# Mutants of a minibinder against dephospho-CoA kinase

The target was dephospho-CoA kinase from unclassified bacteria.

Target sequence: MKTVAVTGPVCGGKSTLAGLLVARGGTLVDADRLGHEVLEQTPVREALAGEFGAGILANGRIDRGKLGDLVFADDRALATLNRLTHPPLAALIDARLEELAQADPGVLAVLEAAVYFLLPIRHTVDLVVTVTAEREVRLQRLQDRSGMGEDAAAARVAAQASLFSAWNRADLVIVNDGSPSELEAAVLSILDRLGTGDPPPSPRFDPDQKAG

Starting binder sequence: MLSRHTLYIFRSKDAIEIYFRFGAMYFELKDGEVRAKYQPDPDLKDASEEFLEKLEERIEKLMEEFAEKLFRNILGNYDELKKALDKLYEKLR

All structures and binding outcomes described here were computational predictions, not measurements.

## H5R/D46F/R58A

The H5R/D46F/R58A mutant was inferior by the score to the starting binder, which remained the parent sequence. Binder H5, in the loop before the first strand, had formed a backbone hydrogen bond with target D177 and rested against G178. R5 exchanged these contacts for a backbone bond to target E182, which binder S3 released. Binder positions 46 and 58 made no lasting contact, so the rearranged loop was the likeliest cause.

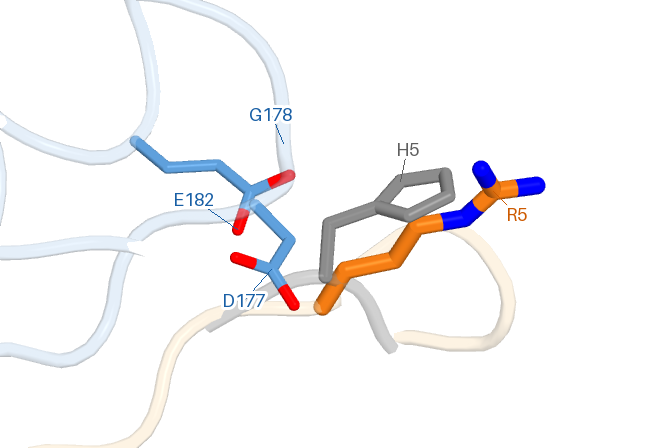
H5R near target D177, G178 and E182, with the old side chain gray, the new one orange and target residues blue. Each close-up shows one of several predicted models, with close polar atoms joined by dashes; only those that persist from model to model count as bonds in the text.

## L7I/I9V/Y26R

L7I/I9V/Y26R was predicted to be strongly deleterious and was discarded. Binder L7 and I9 had paired, backbone to backbone, with V175 and V173 of a target strand, while binder Y26 lay against target F205. The mutant could not be placed reliably on the target, leaving the responsible change unknown.

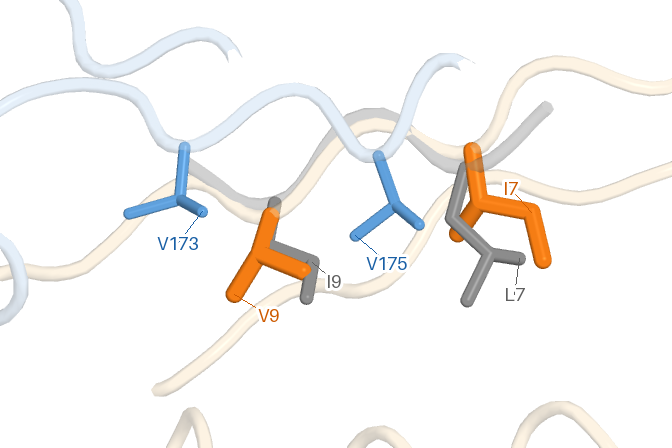
L7I and I9V beside target V173 and V175.

## T6Y/I9F/I74Y

By the score, T6Y/I9F/I74Y was far inferior to the parent sequence. Binder T6 had contacted target N176, I9 had paired with target V173, and I74 had grazed target N168. No dependable binding mode remained, possibly because the aromatic rings crowded the paired strands.

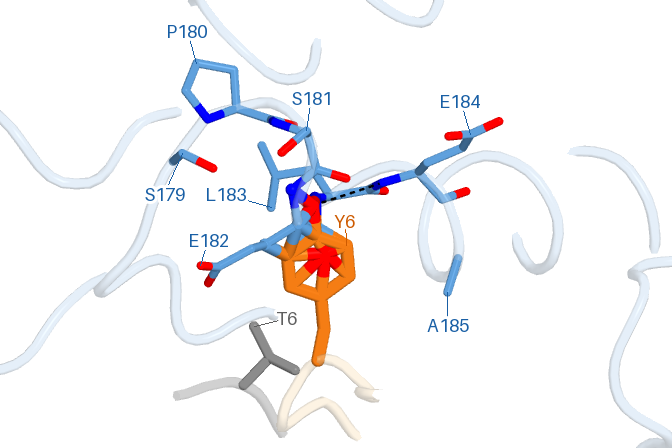
T6Y with target residues S179 through A185.

## Y8D/Y19M/K37E

The Y8D/Y19M/K37E changes were predicted to be highly deleterious. Binder Y8 had covered a nonpolar patch of target I174, A185 and A186, where a charged aspartate would probably be costly to bury. Binder Y19 had made only marginal contact, and K37 had bonded to the backbone of target Q209. The mutant's placement was too uncertain to separate these effects.

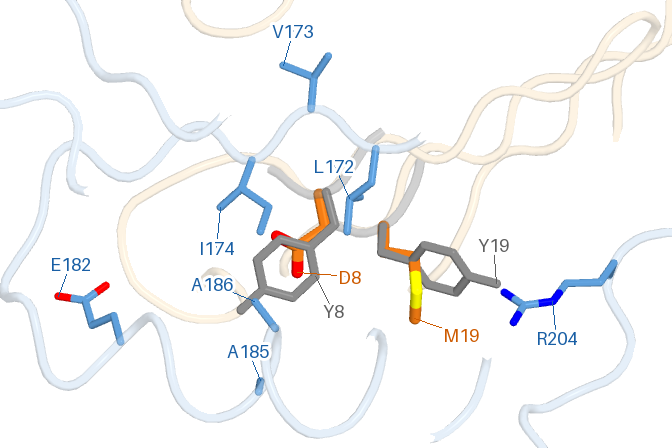
Y8D and Y19M, superimposed on the parent pose, with target L172, V173, I174, E182, A185, A186 and R204.

## H5N/G76N

H5N/G76N was superior by the score and became the parent sequence. Binder N5 kept the backbone bond to target D177 and added packing and a hydrogen bond with target E182, whose carboxylate suits an amide donor. Binder Y19, D41 and P42 also gained contacts with target loop residues F205, S202 and P203, respectively. Binder position 76 had no steady contact, suggesting, without proving, that N5 mattered more.

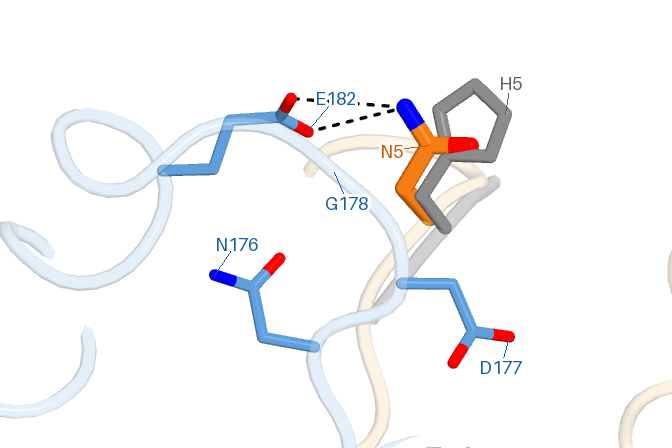
H5N among target N176, D177, G178 and E182.

## R11Y/E56D/I74V

A strongly deleterious effect was predicted for R11Y/E56D/I74V, which was not retained. Binder R11, in the first strand, had bonded to the backbones of target N168 and D171 and lain against A170. Binder E56 and I74 had only brushed the target. With no reliable complex for the mutant, contacts could not explain the decline.

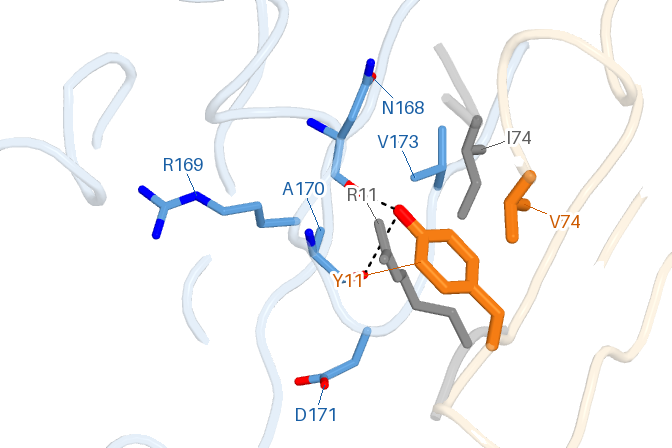
R11Y and I74V near target N168, R169, A170, D171 and V173.

## L7Y/R11Y/I74Q

L7Y/R11Y/I74Q was predicted to be beneficial and was carried forward. Binder Y7 preserved both pairing and packing with target V175. Y11 kept the backbone bond to target D171 and settled against W167, N168 and V173, a surface plausibly suited to an aromatic ring. Binder Q74 made no persistent contact. R11Y was therefore tolerable, and the preceding result probably depended on its companion changes.

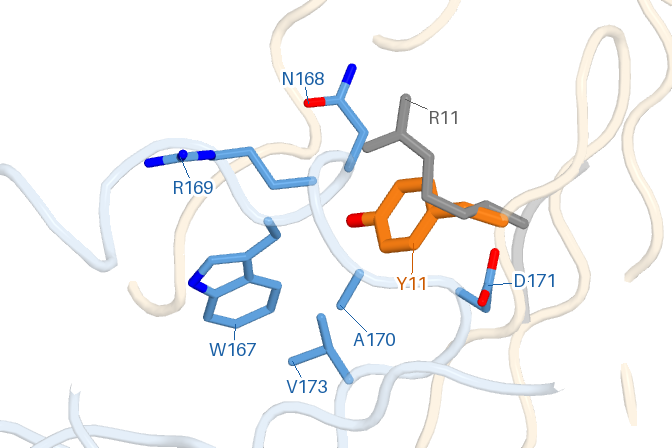
R11Y with target W167, N168, R169, A170, D171 and V173.

## I9Q/Y19Q/D41E

The I9Q/Y19Q/D41E mutant was far inferior by the score. In the parent sequence, binder I9 had contacted target W167, Y19 had bonded to target R193 and the F205 backbone, and D41 had bonded to target S202. The mutant had no well-defined pose. Like valine and phenylalanine before it, glutamine may have fitted binder position 9 less well than isoleucine, although none was tested alone.

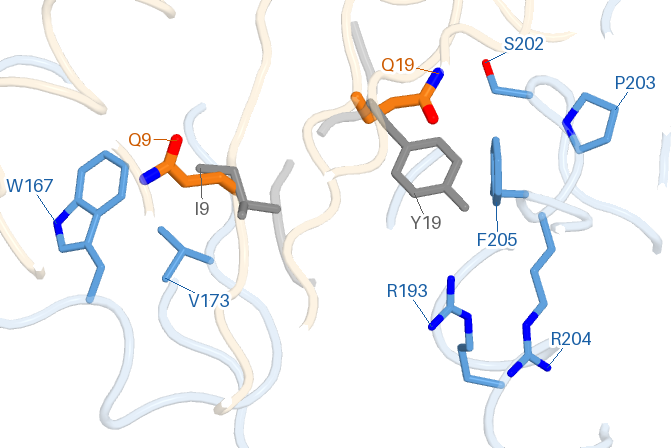
I9Q and Y19Q, overlaid on the parent pose, with target W167, V173, R193 and S202 through F205.

## Y7L/Y8L/E28D

Y7L/Y8L/E28D was superior by the score and replaced the parent sequence. Restoring binder L7 preserved the contacts with target V175. Binder Y8 had touched target L172, I174, A186 and S189, hydrogen bonding to the last, whereas L8 engaged only I174 and A186. Leucine may have fitted more comfortably between the target's strand and helix despite its smaller footprint. Binder position 28 stayed off the interface, while N5 recovered a bond to target E182 that the previous parent had lacked.

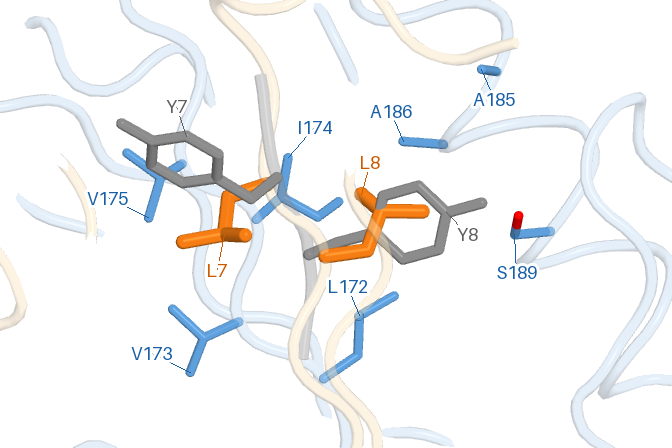
Y8L and Y7L against target L172 through V175, A185, A186 and S189.

## L7W/A24H/Q39D

L7W/A24H/Q39D was predicted to be markedly deleterious. Binder W7 still paired with and lay against target V175. However, binder A24 and Q39 had both contacted target F205, with Q39 also bonding to the D206 backbone, and neither replacement held the target. The binder shifted, perhaps because the new polar or charged groups were poor partners for that phenyl ring.

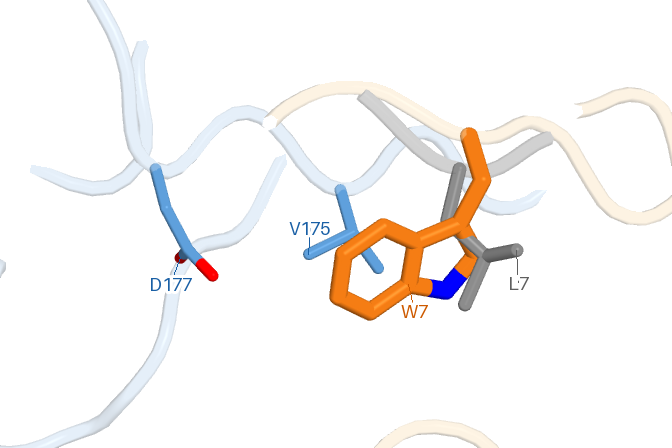
L7W beside target V175 and D177.

## L8V/K37V/P42D

By the score, L8V/K37V/P42D was inferior to the parent sequence. The shorter binder V8 touched target L172 and I174 but no longer reached A186. Binder position 37 moved from target F205 and P207 to P203 and R204, and D42 lost the proline's contact with target P203. The pose changed and binder Y19 and A24 released target F205, suggesting a looser predicted hold on that loop.

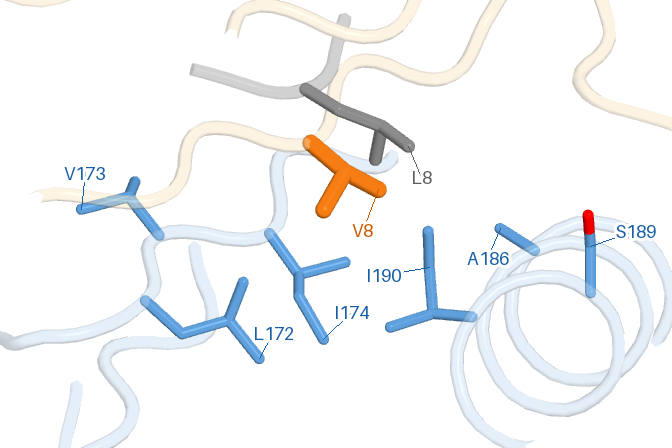
L8V with target L172, V173, I174, A186, S189 and I190.

## N5H/L8F/Y26R

The N5H/L8F/Y26R mutant was far inferior by the score. Binder H5 lost the asparagine's bonds to target D177 and E182. F8 still covered target I174 and A186 and added A185, while R26 kept target F205 but lost P207. Tyrosine had been tolerated at binder position 8, so ring size alone seemed an insufficient explanation, and the disengaged loop may have contributed.

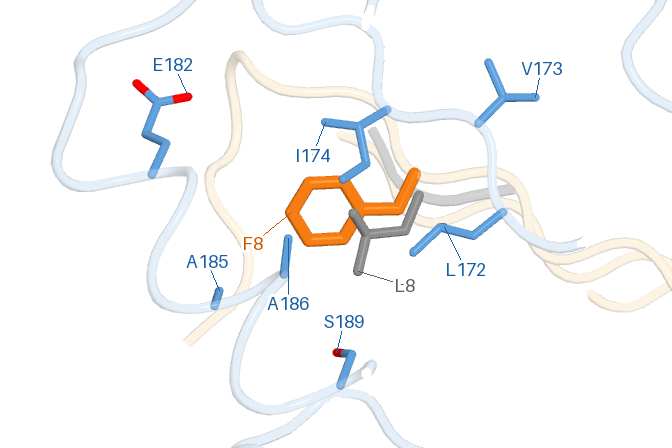
L8F among target L172, V173, I174, E182, A185, A186 and S189.

## S3K/L8S/D79W

S3K/L8S/D79W was predicted to be severely deleterious. Binder K3 gave up the serine's bond to target E182, and the small, polar S8 scarcely reached target I174 and A186. The binder moved, with W79 lying across target T132, A133, E134 and V175. That added packing apparently failed to offset the losses.

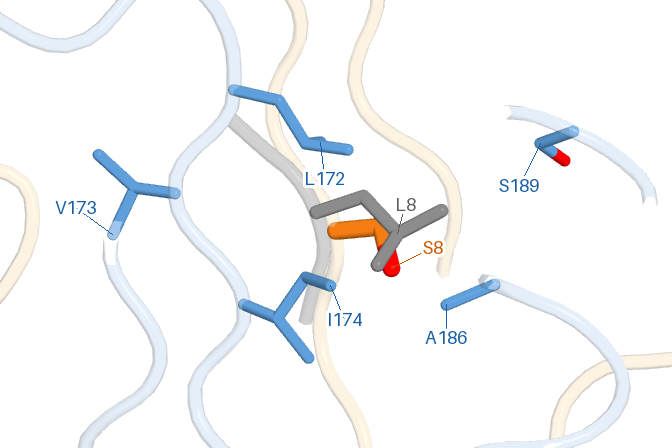
L8S near target L172, V173, I174, A186 and S189.

## N5E/L7F/K37R

Relative to the parent sequence, N5E/L7F/K37R was greatly inferior by the score. Binder E5 lost the asparagine's contacts, plausibly through repulsion from target D177 and E182. In the displaced complex, binder F7 no longer paired with target V175, and R37 left target F205 and P207, only skimming P203.

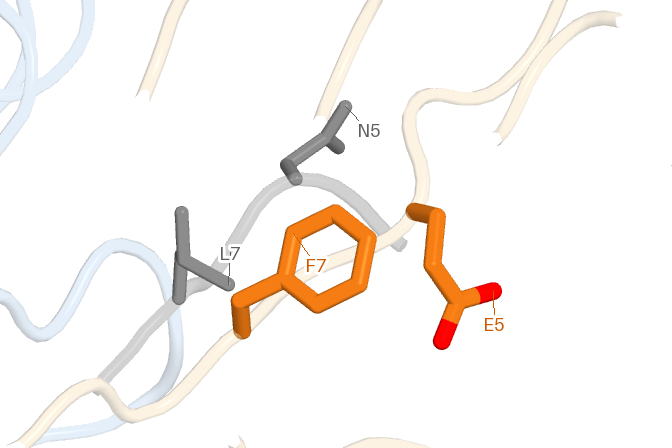
N5E and L7F, with the parent binder superimposed on the new pose and no target residue close enough to draw.

## Y11K/R58E/D79I

Y11K/R58E/D79I was predicted to be beneficial and was retained. Binder K11 surrendered the tyrosine's packing but kept the backbone bond to target D171 and, like the original arginine, bonded to the N168 backbone. On the binder's second helix, D79 had sat near the similarly charged target E134, whereas I79 packed against E134 and V175. Binder position 58 remained out of contact. Relief of repulsion was a plausible benefit, although no mutant isolated it.

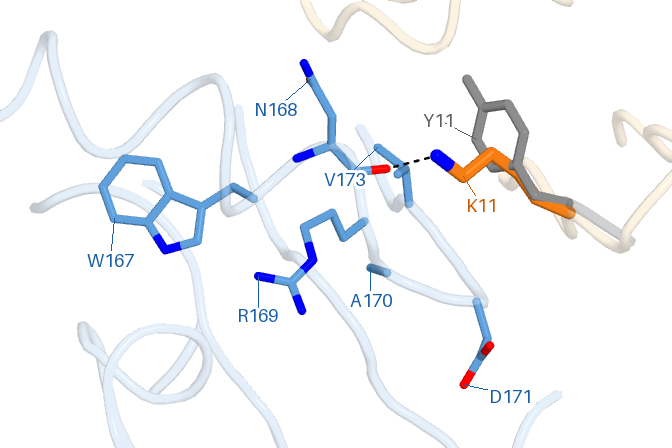
Y11K with target W167, N168, R169, A170, D171 and V173.

## H5N/Y8L/R11K/E28D/R58E/I74Q/G76N/D79I

These accumulated changes gave the best design, which was far superior to the starting binder by the score.

Final binder sequence: MLSRNTLLIFKSKDAIEIYFRFGAMYFDLKDGEVRAKYQPDPDLKDASEEFLEKLEEEIEKLMEEFAEKLFRNQLNNYIELKKALDKLYEKLR

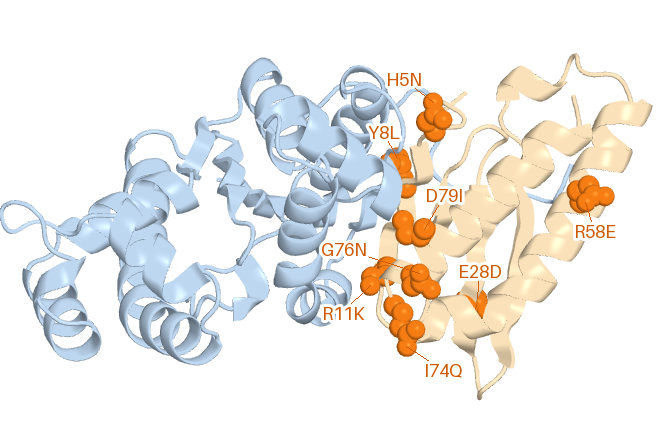
The final complex, with the target pale blue, the binder pale orange and side chains differing from the start as orange spheres.

The predictions favored a binder strand whose backbone at positions 5, 7, 9 and 11 paired with target D177, V175, V173 and D171. Side-chain preferences were inferred from combined changes. They pointed to small, neutral hydrogen bonders at binder positions 3, 5 and 6 near target E182, leucine at 8 against target I174 and A186, and isoleucine at 9. Binder position 7 accepted leucine or tyrosine, and position 11 accepted arginine, tyrosine or lysine.

Beyond this strand, the favored design surrounded target F205 with binder Y19, A24, Y26, K37 and Q39. It placed nonpolar binder F10 on target L172, L75 on target F164 and W167, and I79 on target V175. Binder E17, K82 and K83 formed salt bridges with target R193, D177 and E134, respectively. The predictions disfavored acidic side chains facing target E134, D177 or E182, short or charged residues at binder position 8, replacement of binder I9, and changes that released the target loop around F205.